The target is a DUF1806 domain-containing protein: MMKEVNTNELQELINSFANKDVFIHLETTNGSYATHYNEGFFNAGAFIRNVQIRYELGKVVGDAPHRVGLKMPHGWVYAQGITHFELDDQGRLLMAGLDNTGKLAVALEISETPFAY

The starting binder is an antibody Fv: VH: QVQLQQSGPRLVRPSQTLSLTCAISGDSTSNILAQWSWIRQSPSRGLEWLGRTYAASNGLNDYAVSVKSRITVNPDTSRNQFTLQLNSVTPEDTALYYCARTQQRLSRITADYFDYWGQGTLVTVSS VL: QSALTQPASVSGSPGQSITISCTGTSSDVGYYDNVNWYQQHPDKAPKVLLYEVSKRASGVSSRFSGSKSGNTASLTISGLQAEDQADYHCSSLDPDYLWVFGGGTKLTVL

Computed backbone of the complex, before any changes:
Amino acid sequence: MMKEVNTNELQELINSFANKDVFIHLETTNGSYATHYNEGFFNAGAFIRNVQIRYELGKVVGDAPHRVGLKMPHGWVYAQGITHFELDDQGRLLMAGLDNTGKLAVALEISETPFAY
Amino acid sequence: QVQLQQSGPRLVRPSQTLSLTCAISGDSTSNILAQWSWIRQSPSRGLEWLGRTYAASNGLNDYAVSVKSRITVNPDTSRNQFTLQLNSVTPEDTALYYCARTQQRLSRITADYFDYWGQGTLVTVSS
Amino acid sequence: QSALTQPASVSGSPGQSITISCTGTSSDVGYYDNVNWYQQHPDKAPKVLLYEVSKRASGVSSRFSGSKSGNTASLTISGLQAEDQADYHCSSLDPDYLWVFGGGTKLTVL
């Protein structure tokens, strides 16, 4: 069962995956409602699925909604808007962000084994 | 293991408010990945999604355009249930009403489906 | 106004294959890859067969398959069996995350 971010607890979990080969799932959508009368709105999304990385340092930053950053030698993985997390019974770190209407808008997951989809 | 148990009156007079309750066991209205919907079924219209509520204590609800002016779906977190209120009913609102859950998936945000359904409540709107 | 179009009825003999279509618009079936199929036996609630166009729900036979082309999705049932006699419903999700269902198809196994 996912719970609201506790920064210290989430930071410790993120640290436990550092310097290991891990699989990342990152999925985003703007999650916004299109207004009936505004043609300028549209849904946008991006996916990273089962990409293997090895990060040196991870950080949980800010107040709710939080930003999670995973630093690699040549780049970062960032997920903005994280509000909830869970370490599941398979040892996978699952992170989710709800928008201001309660809808899921971002998912960032870290696992030592590939995600099934 | 998730079970949805419906209750409410089966006969409602025109112009009155149709009210139904869906009690949840094996899951919680606090489950942030769950969405709780009302769906009705009639011979002439088939299945018709009416609206949903979310786990957040004051989350915005979504309603079908056809009923948006008359419908309210409310969670009751203290009783682990949610309700349907449909105002100003007519005989066209006669249908078999279901409550149902979708579980959002972290692996695919738009890959939802209705995985658990209530037993159904046939509501007749008649004078 | 936004109901998905399904044939009212389809029939087939045991062992045959049948296909049920579900036609919507670019604002639902053609927008996301969210097309779901539900089986409903008499006096029972619908039960999910397929989701995300072609993925089978847990415990669903490989005889059930799904596909989509443009604004039309299809459910195919191969090796028809008597217990497949039921109503079949499709659903999709529009850009505002509102659900739309098809009118339903009654499958008769002869």

The site combines target strands, carrying H25, E27, H84, L94 and L98, with loops that include M2, S32, K103, L104 and Y117. HC and LC mark the antibody's heavy and light chains, each numbered sequentially. At the start, CDR-H3 lies against target H25, E27 and L104, while CDR-H1 rests on target M2, H84 and L98. All structures and binding changes here are computed rather than measured.

## Variant 1: HC S107->L

HC S107->L scores as strongly beneficial for predicted binding. In CDR-H3, serine makes a backbone hydrogen bond to target H25 and touches Y117. Leucine gives up that bond but nestles against target H25, F115 and Y117, rings that probably suit a larger nonpolar side chain. HC Q104 also gains hydrogen bonds to the target backbone at G102 and L104, although LC Y32 loses its bond to target N43. Leucine is carried forward.

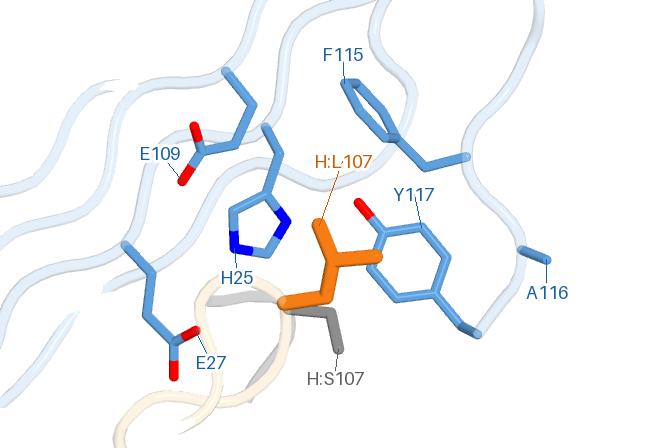
HC S107->L, with the old side chain gray, the new one orange, and target residues including H25, F115 and Y117 blue. These views use one predicted model apiece and draw its polar contacts as dashes; the text counts only contacts that most of the models share.

## Variant 2: HC L106->Y

The HC L106->Y change is predicted to hurt binding badly relative to the best design so far. This CDR-H3 leucine sits among target M2, L94 and L104, with its backbone bonded to H25. Tyrosine may be too bulky there, though the model cannot place the variant reliably.

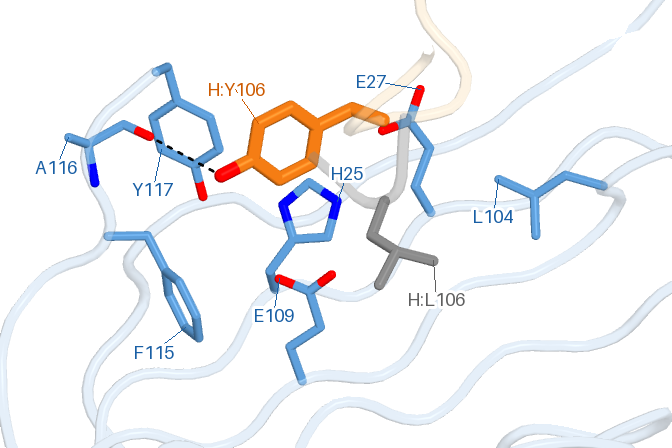
HC L106->Y near target H25, L104 and E109.

## Variant 3: HC S30->T, HC I109->T, LC Y31->N, LC Y97->W

Following these mutations, the modelled complex is much less stable. Beforehand, HC I109 makes a backbone hydrogen bond to target E27 and contacts T28, T29, L104 and A105. LC Y97 lies against target G31, S32 and K103, while HC S30 and LC Y31 are peripheral. Shrinking the well-packed isoleucine is a plausible culprit, but the variant has no dependable structure and no mutation is isolated.

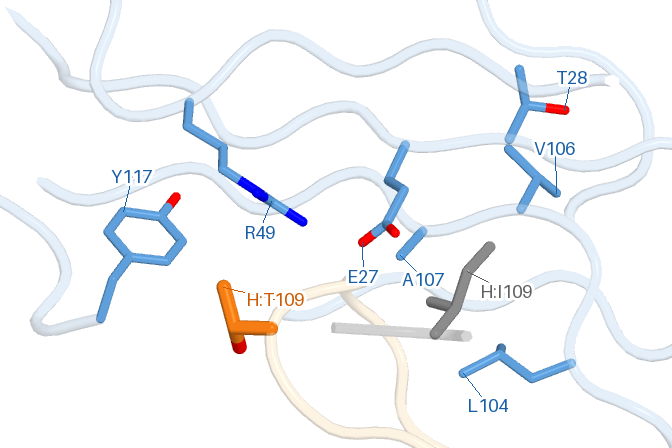
HC I109->T, laid onto the earlier design's pose, near target E27, T28 and L104.

## Variant 4: LC Y31->D

LC Y31->D comes out as roughly inconsequential for predicted binding. The CDR-L1 tyrosine only grazes target A34, F41 and N43, and aspartate makes no lasting contact, so there seems little to lose in this pose. Tyrosine stays.

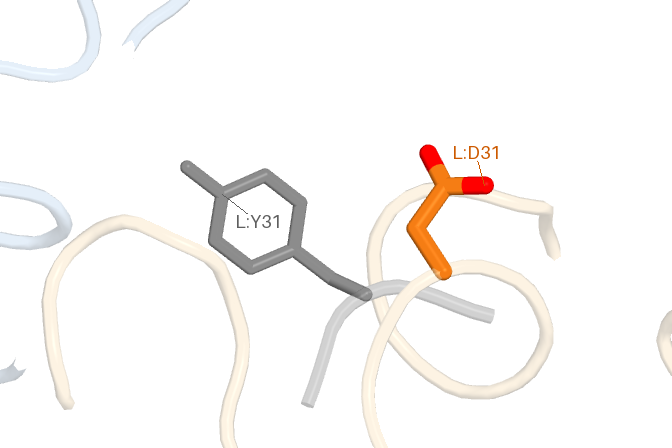
LC Y31->D, with the old binder laid onto the new pose and no target residue close enough to draw.

## Variant 5: HC L107->I

The HC L107->I change hurts computed binding. Isoleucine still meets target H25 and Y117 but misses F115, and HC Q104 loses its hydrogen bonds to the target backbone. The two side chains are the same size, so the likely issue is shape: isoleucine branches closer to the main chain.

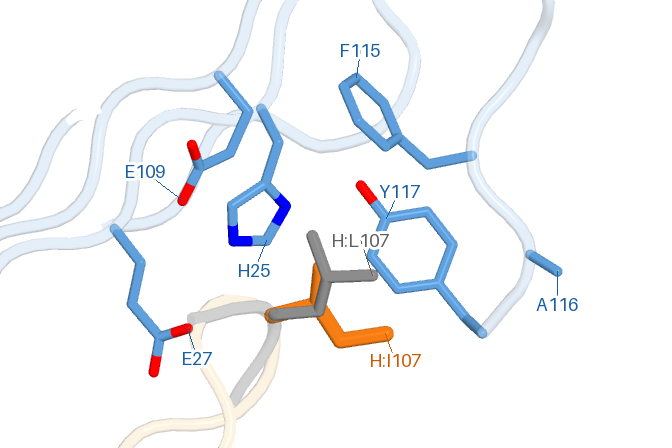
HC L107->I near target H25, F115 and Y117.

## Variant 6: LC Y32->R

Following LC Y32->R, the complex is predicted to be more stable. Tyrosine in CDR-L1 leans on target N43, whereas arginine hydrogen-bonds to the backbone of target G31. A long, flexible donor is plausibly a better partner for the carbonyls of this loop. This becomes the best design so far.

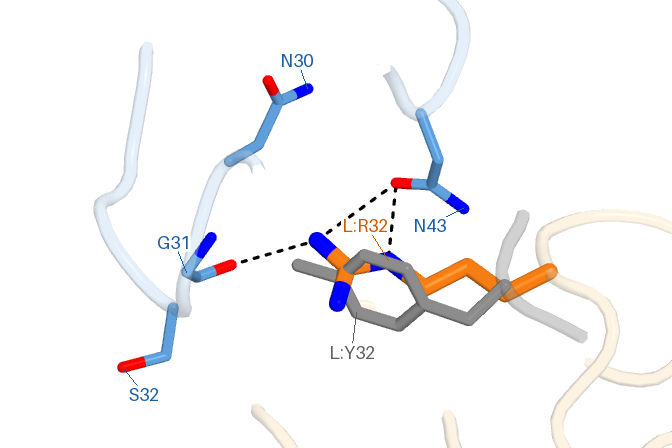
LC Y32->R near target G31, S32 and N43.

## Variant 7: LC Y31->S

The model's verdict on LC Y31->S is detrimental, so tyrosine stays. Both residues only brush target N43, and the contacts do not explain the drop.

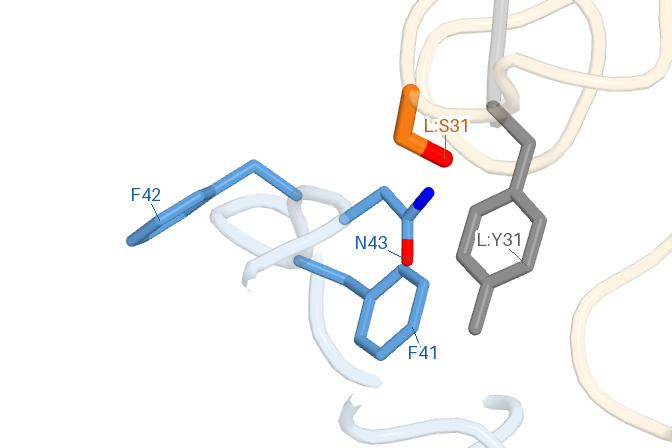
LC Y31->S near target F41, F42 and N43.

## Variant 8: HC I32->V, HC Y54->Q, HC S57->P, LC Y97->D

Together, these changes help predicted binding. In CDR-H1, HC V32 keeps target H84 and L98 but lets go of M2. In CDR-H2, HC Q54 turns a glancing contact with target T101 into a hydrogen bond to its backbone, and HC P57 just reaches target N100 and G102, where serine had no stable contact. In CDR-L3, LC D97 bonds to target S32 instead of the G31 backbone and stays against K103. HC T110 also picks up target T29.

Smaller polar groups may fit these loops better than the tyrosines, but no single mutation can take the credit. All four are carried forward.

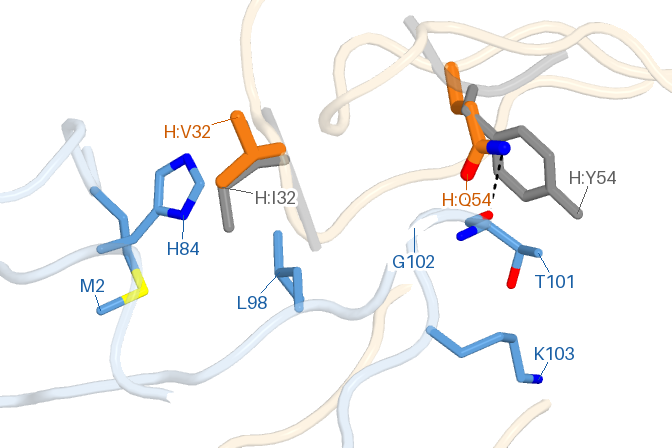
HC I32->V and HC Y54->Q near target M2, H84, L98 and T101.

## Variant 9: HC L107->P

With HC L107->P, the computed complex is far less stable. Proline retains target F115 and Y117 and swaps packing against H25 for a backbone hydrogen bond. However, HC L106 loses its own bond to target H25, and HC I109 and T110 lose target T28 and T29, respectively. Proline's rigid backbone probably distorts the surrounding CDR-H3.

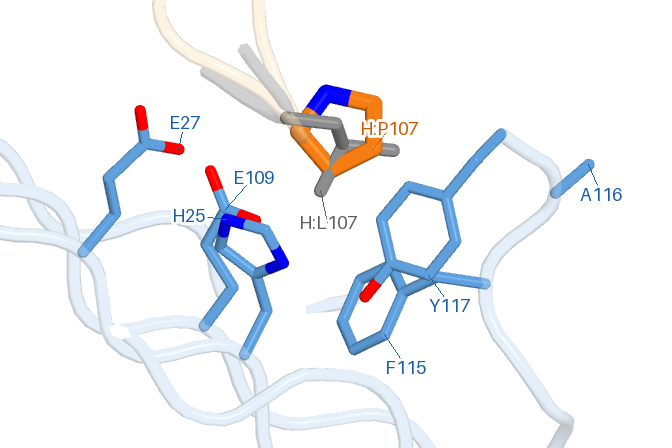
HC L107->P near target H25, F115 and Y117.

## Variant 10: HC L106->A

HC L106->A scores as severely detrimental to predicted binding. No trustworthy pose emerges, but a methyl group presumably cannot fill the space leucine occupies among target M2, L94, L104 and E109.

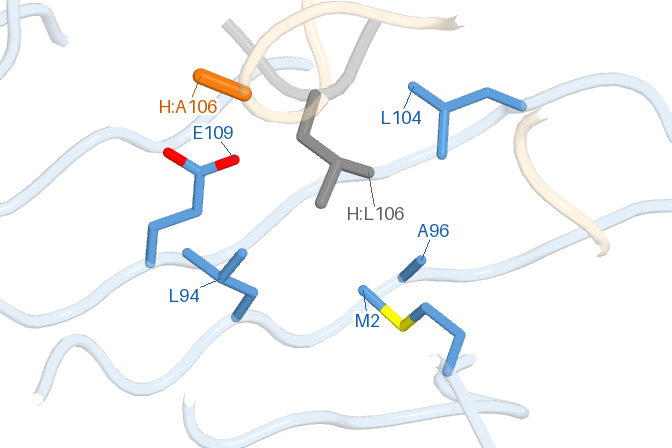
HC L106->A near target M2, L94 and L104.

## Variant 11: HC V32->Y, HC L33->V, LC D33->R, LC D97->E

This combination is expected to hurt binding greatly. It alters the CDR-H1 residues covering target M2, H84 and L98, reverses a charge near target N43, and lengthens the LC aspartate that bonds to target S32. Crowding by the new tyrosine is one possibility, but the bound arrangement is uncertain and the effects cannot be separated.

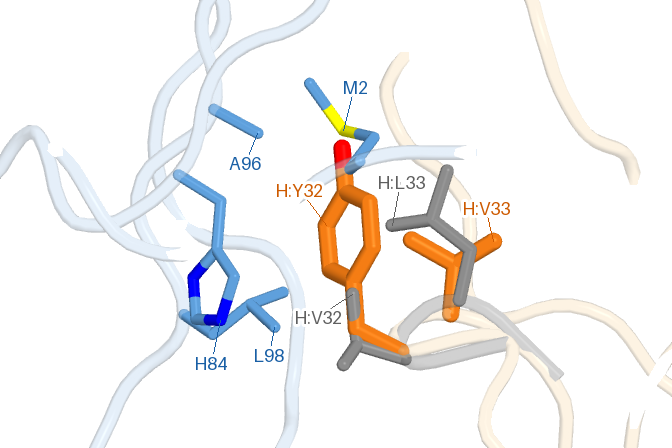
HC V32->Y and HC L33->V, laid onto the earlier design's pose, near target M2, H84 and L98.

## Variant 12: LC P95->T

Following LC P95->T, the modelled complex is about equally stable. The CDR-L3 proline's backbone hydrogen bond to target H36 gives way to faint contact with T35 and H36. LC R32 gains contact with target N43, which may compensate. Proline is retained.

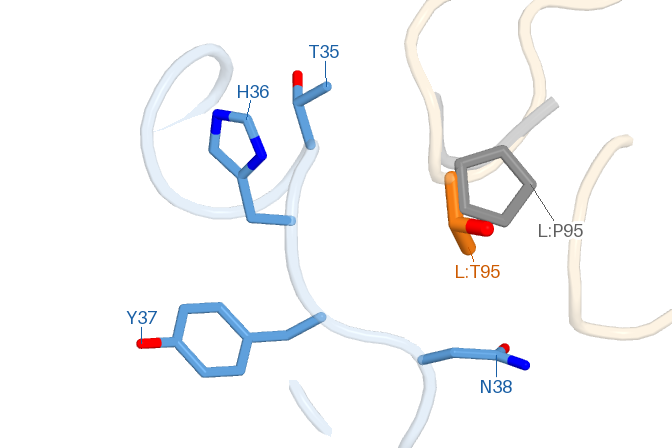
LC P95->T near target T35 and H36.

## Variant 13: HC L106->F

The computed verdict on HC L106->F is strongly detrimental. Phenylalanine keeps target M2, L94, E109 and the backbone bond to H25, but trades L104 for A96. HC R52 also ends up near the like-charged target K103. The ring probably fits poorly where leucine sits, suggesting that hydrophobicity alone is not enough.

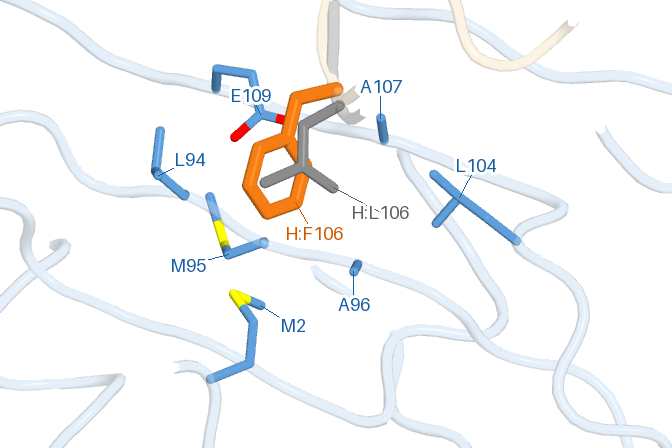
HC L106->F near target M2, L94, A96 and L104.

## Variant 14: HC S28->L, HC R108->E, HC I109->K, LC R32->E

These changes sharply hurt predicted binding. HC L28 touches target M1 as serine did, and HC E108 removes a like-charge pairing with target R49. HC K109 keeps the backbone bond to target E27 but loses all of isoleucine's packing, and LC E32 loses arginine's hydrogen bond to target S32. Those losses may outweigh any electrostatic relief, though each mutation's share is unknown.

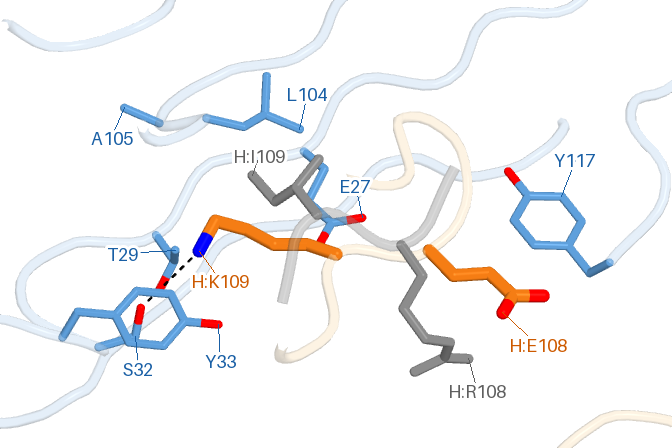
HC I109->K and HC R108->E near target E27, T29, L104 and Y117.

## Variant 15: LC Y31->R

After LC Y31->R, predicted stability is about the same. In the best design so far, this tyrosine lies against target T35 and H36 and bonds to the backbone of S32 and H36. Arginine instead rests on target T35 and bonds to its backbone, apparently an even trade. Tyrosine is kept.

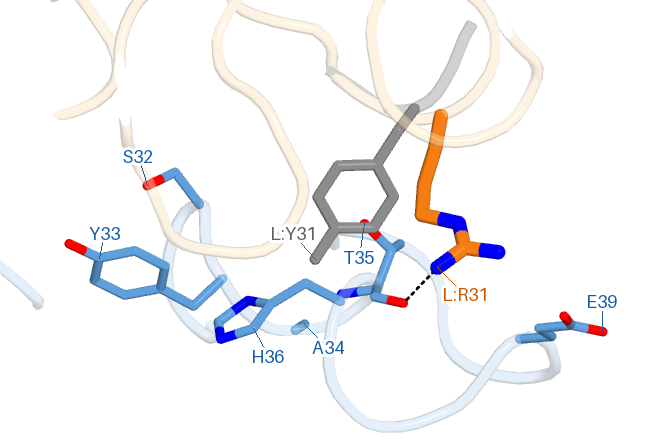
LC Y31->R near target S32, T35 and H36.

## Variant 16: HC L106->R

HC L106->R rates as highly detrimental in the model. Arginine forms a salt bridge with target E109 and keeps M2, L94 and the H25 backbone bond, but loses L104. HC T110 also loses target T29. The ion pair probably cannot repay the cost of putting a bulky, charged group in a largely nonpolar spot.

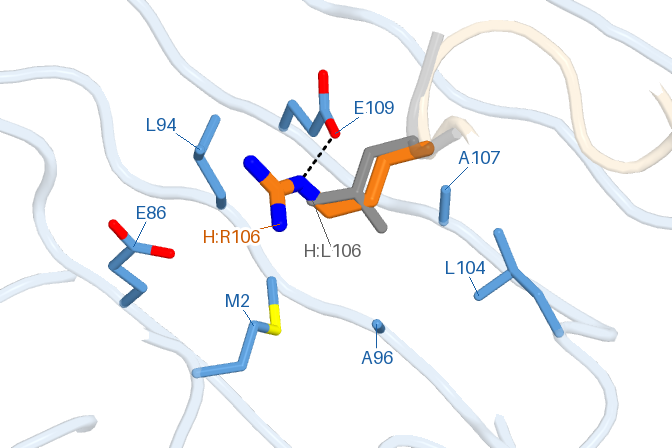
HC L106->R near target M2, L94, L104 and E109.

## The best design and what the target wants

Variant 8 is the best overall: VH: QVQLQQSGPRLVRPSQTLSLTCAISGDSTSNVLAQWSWIRQSPSRGLEWLGRTQAAPNGLNDYAVSVKSRITVNPDTSRNQFTLQLNSVTPEDTALYYCARTQQRLLRITADYFDYWGQGTLVTVSS VL: QSALTQPASVSGSPGQSITISCTGTSSDVGYRDNVNWYQQHPDKAPKVLLYEVSKRASGVSSRFSGSKSGNTASLTISGLQAEDQADYHCSSLDPDDLWVFGGGTKLTVL

It carries HC I32->V, Y54->Q, S57->P and S107->L, plus LC Y32->R and Y97->D. Its predicted binding is far better than that of the starting design, and its interface is modelled with confidence.

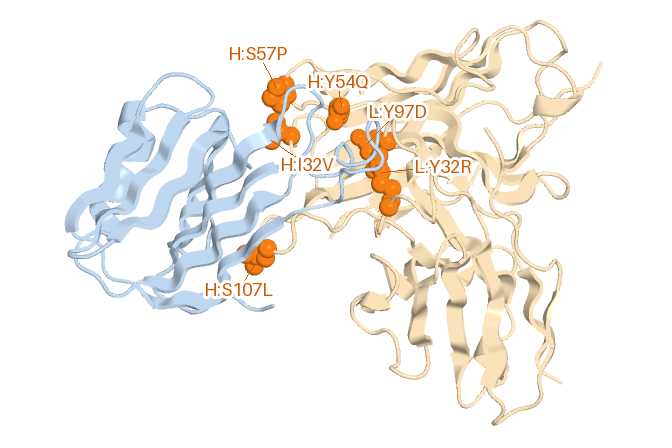
The whole final complex, with the target pale blue, the binder pale orange, and side chains that differ from the start as orange spheres.

The predictions favor a closely fitted, aliphatic CDR-H3. The firmest evidence is for leucine at HC 106, against target M2, L94 and L104, and leucine at HC 107, against target H25, F115 and Y117. HC I109 also looks worth keeping, although it changes only alongside other mutations. Backbone hydrogen bonds to target H25 and E27, together with the bonds from HC Q104, appear to hold this loop in place.

Around that core, the model favors arginine at LC 32, bonding to the target loop at G31 and S32. HC V32, Q54 and P57 with LC D97 are supported as a set, pairing compact nonpolar side chains with hydrogen-bonding ones. LC 31 and 95 seem more tolerant, though serine at LC 31 is disfavored. The predictions argue against aromatic residues, alanine or arginine at HC 106, and against serine, isoleucine or proline at HC 107.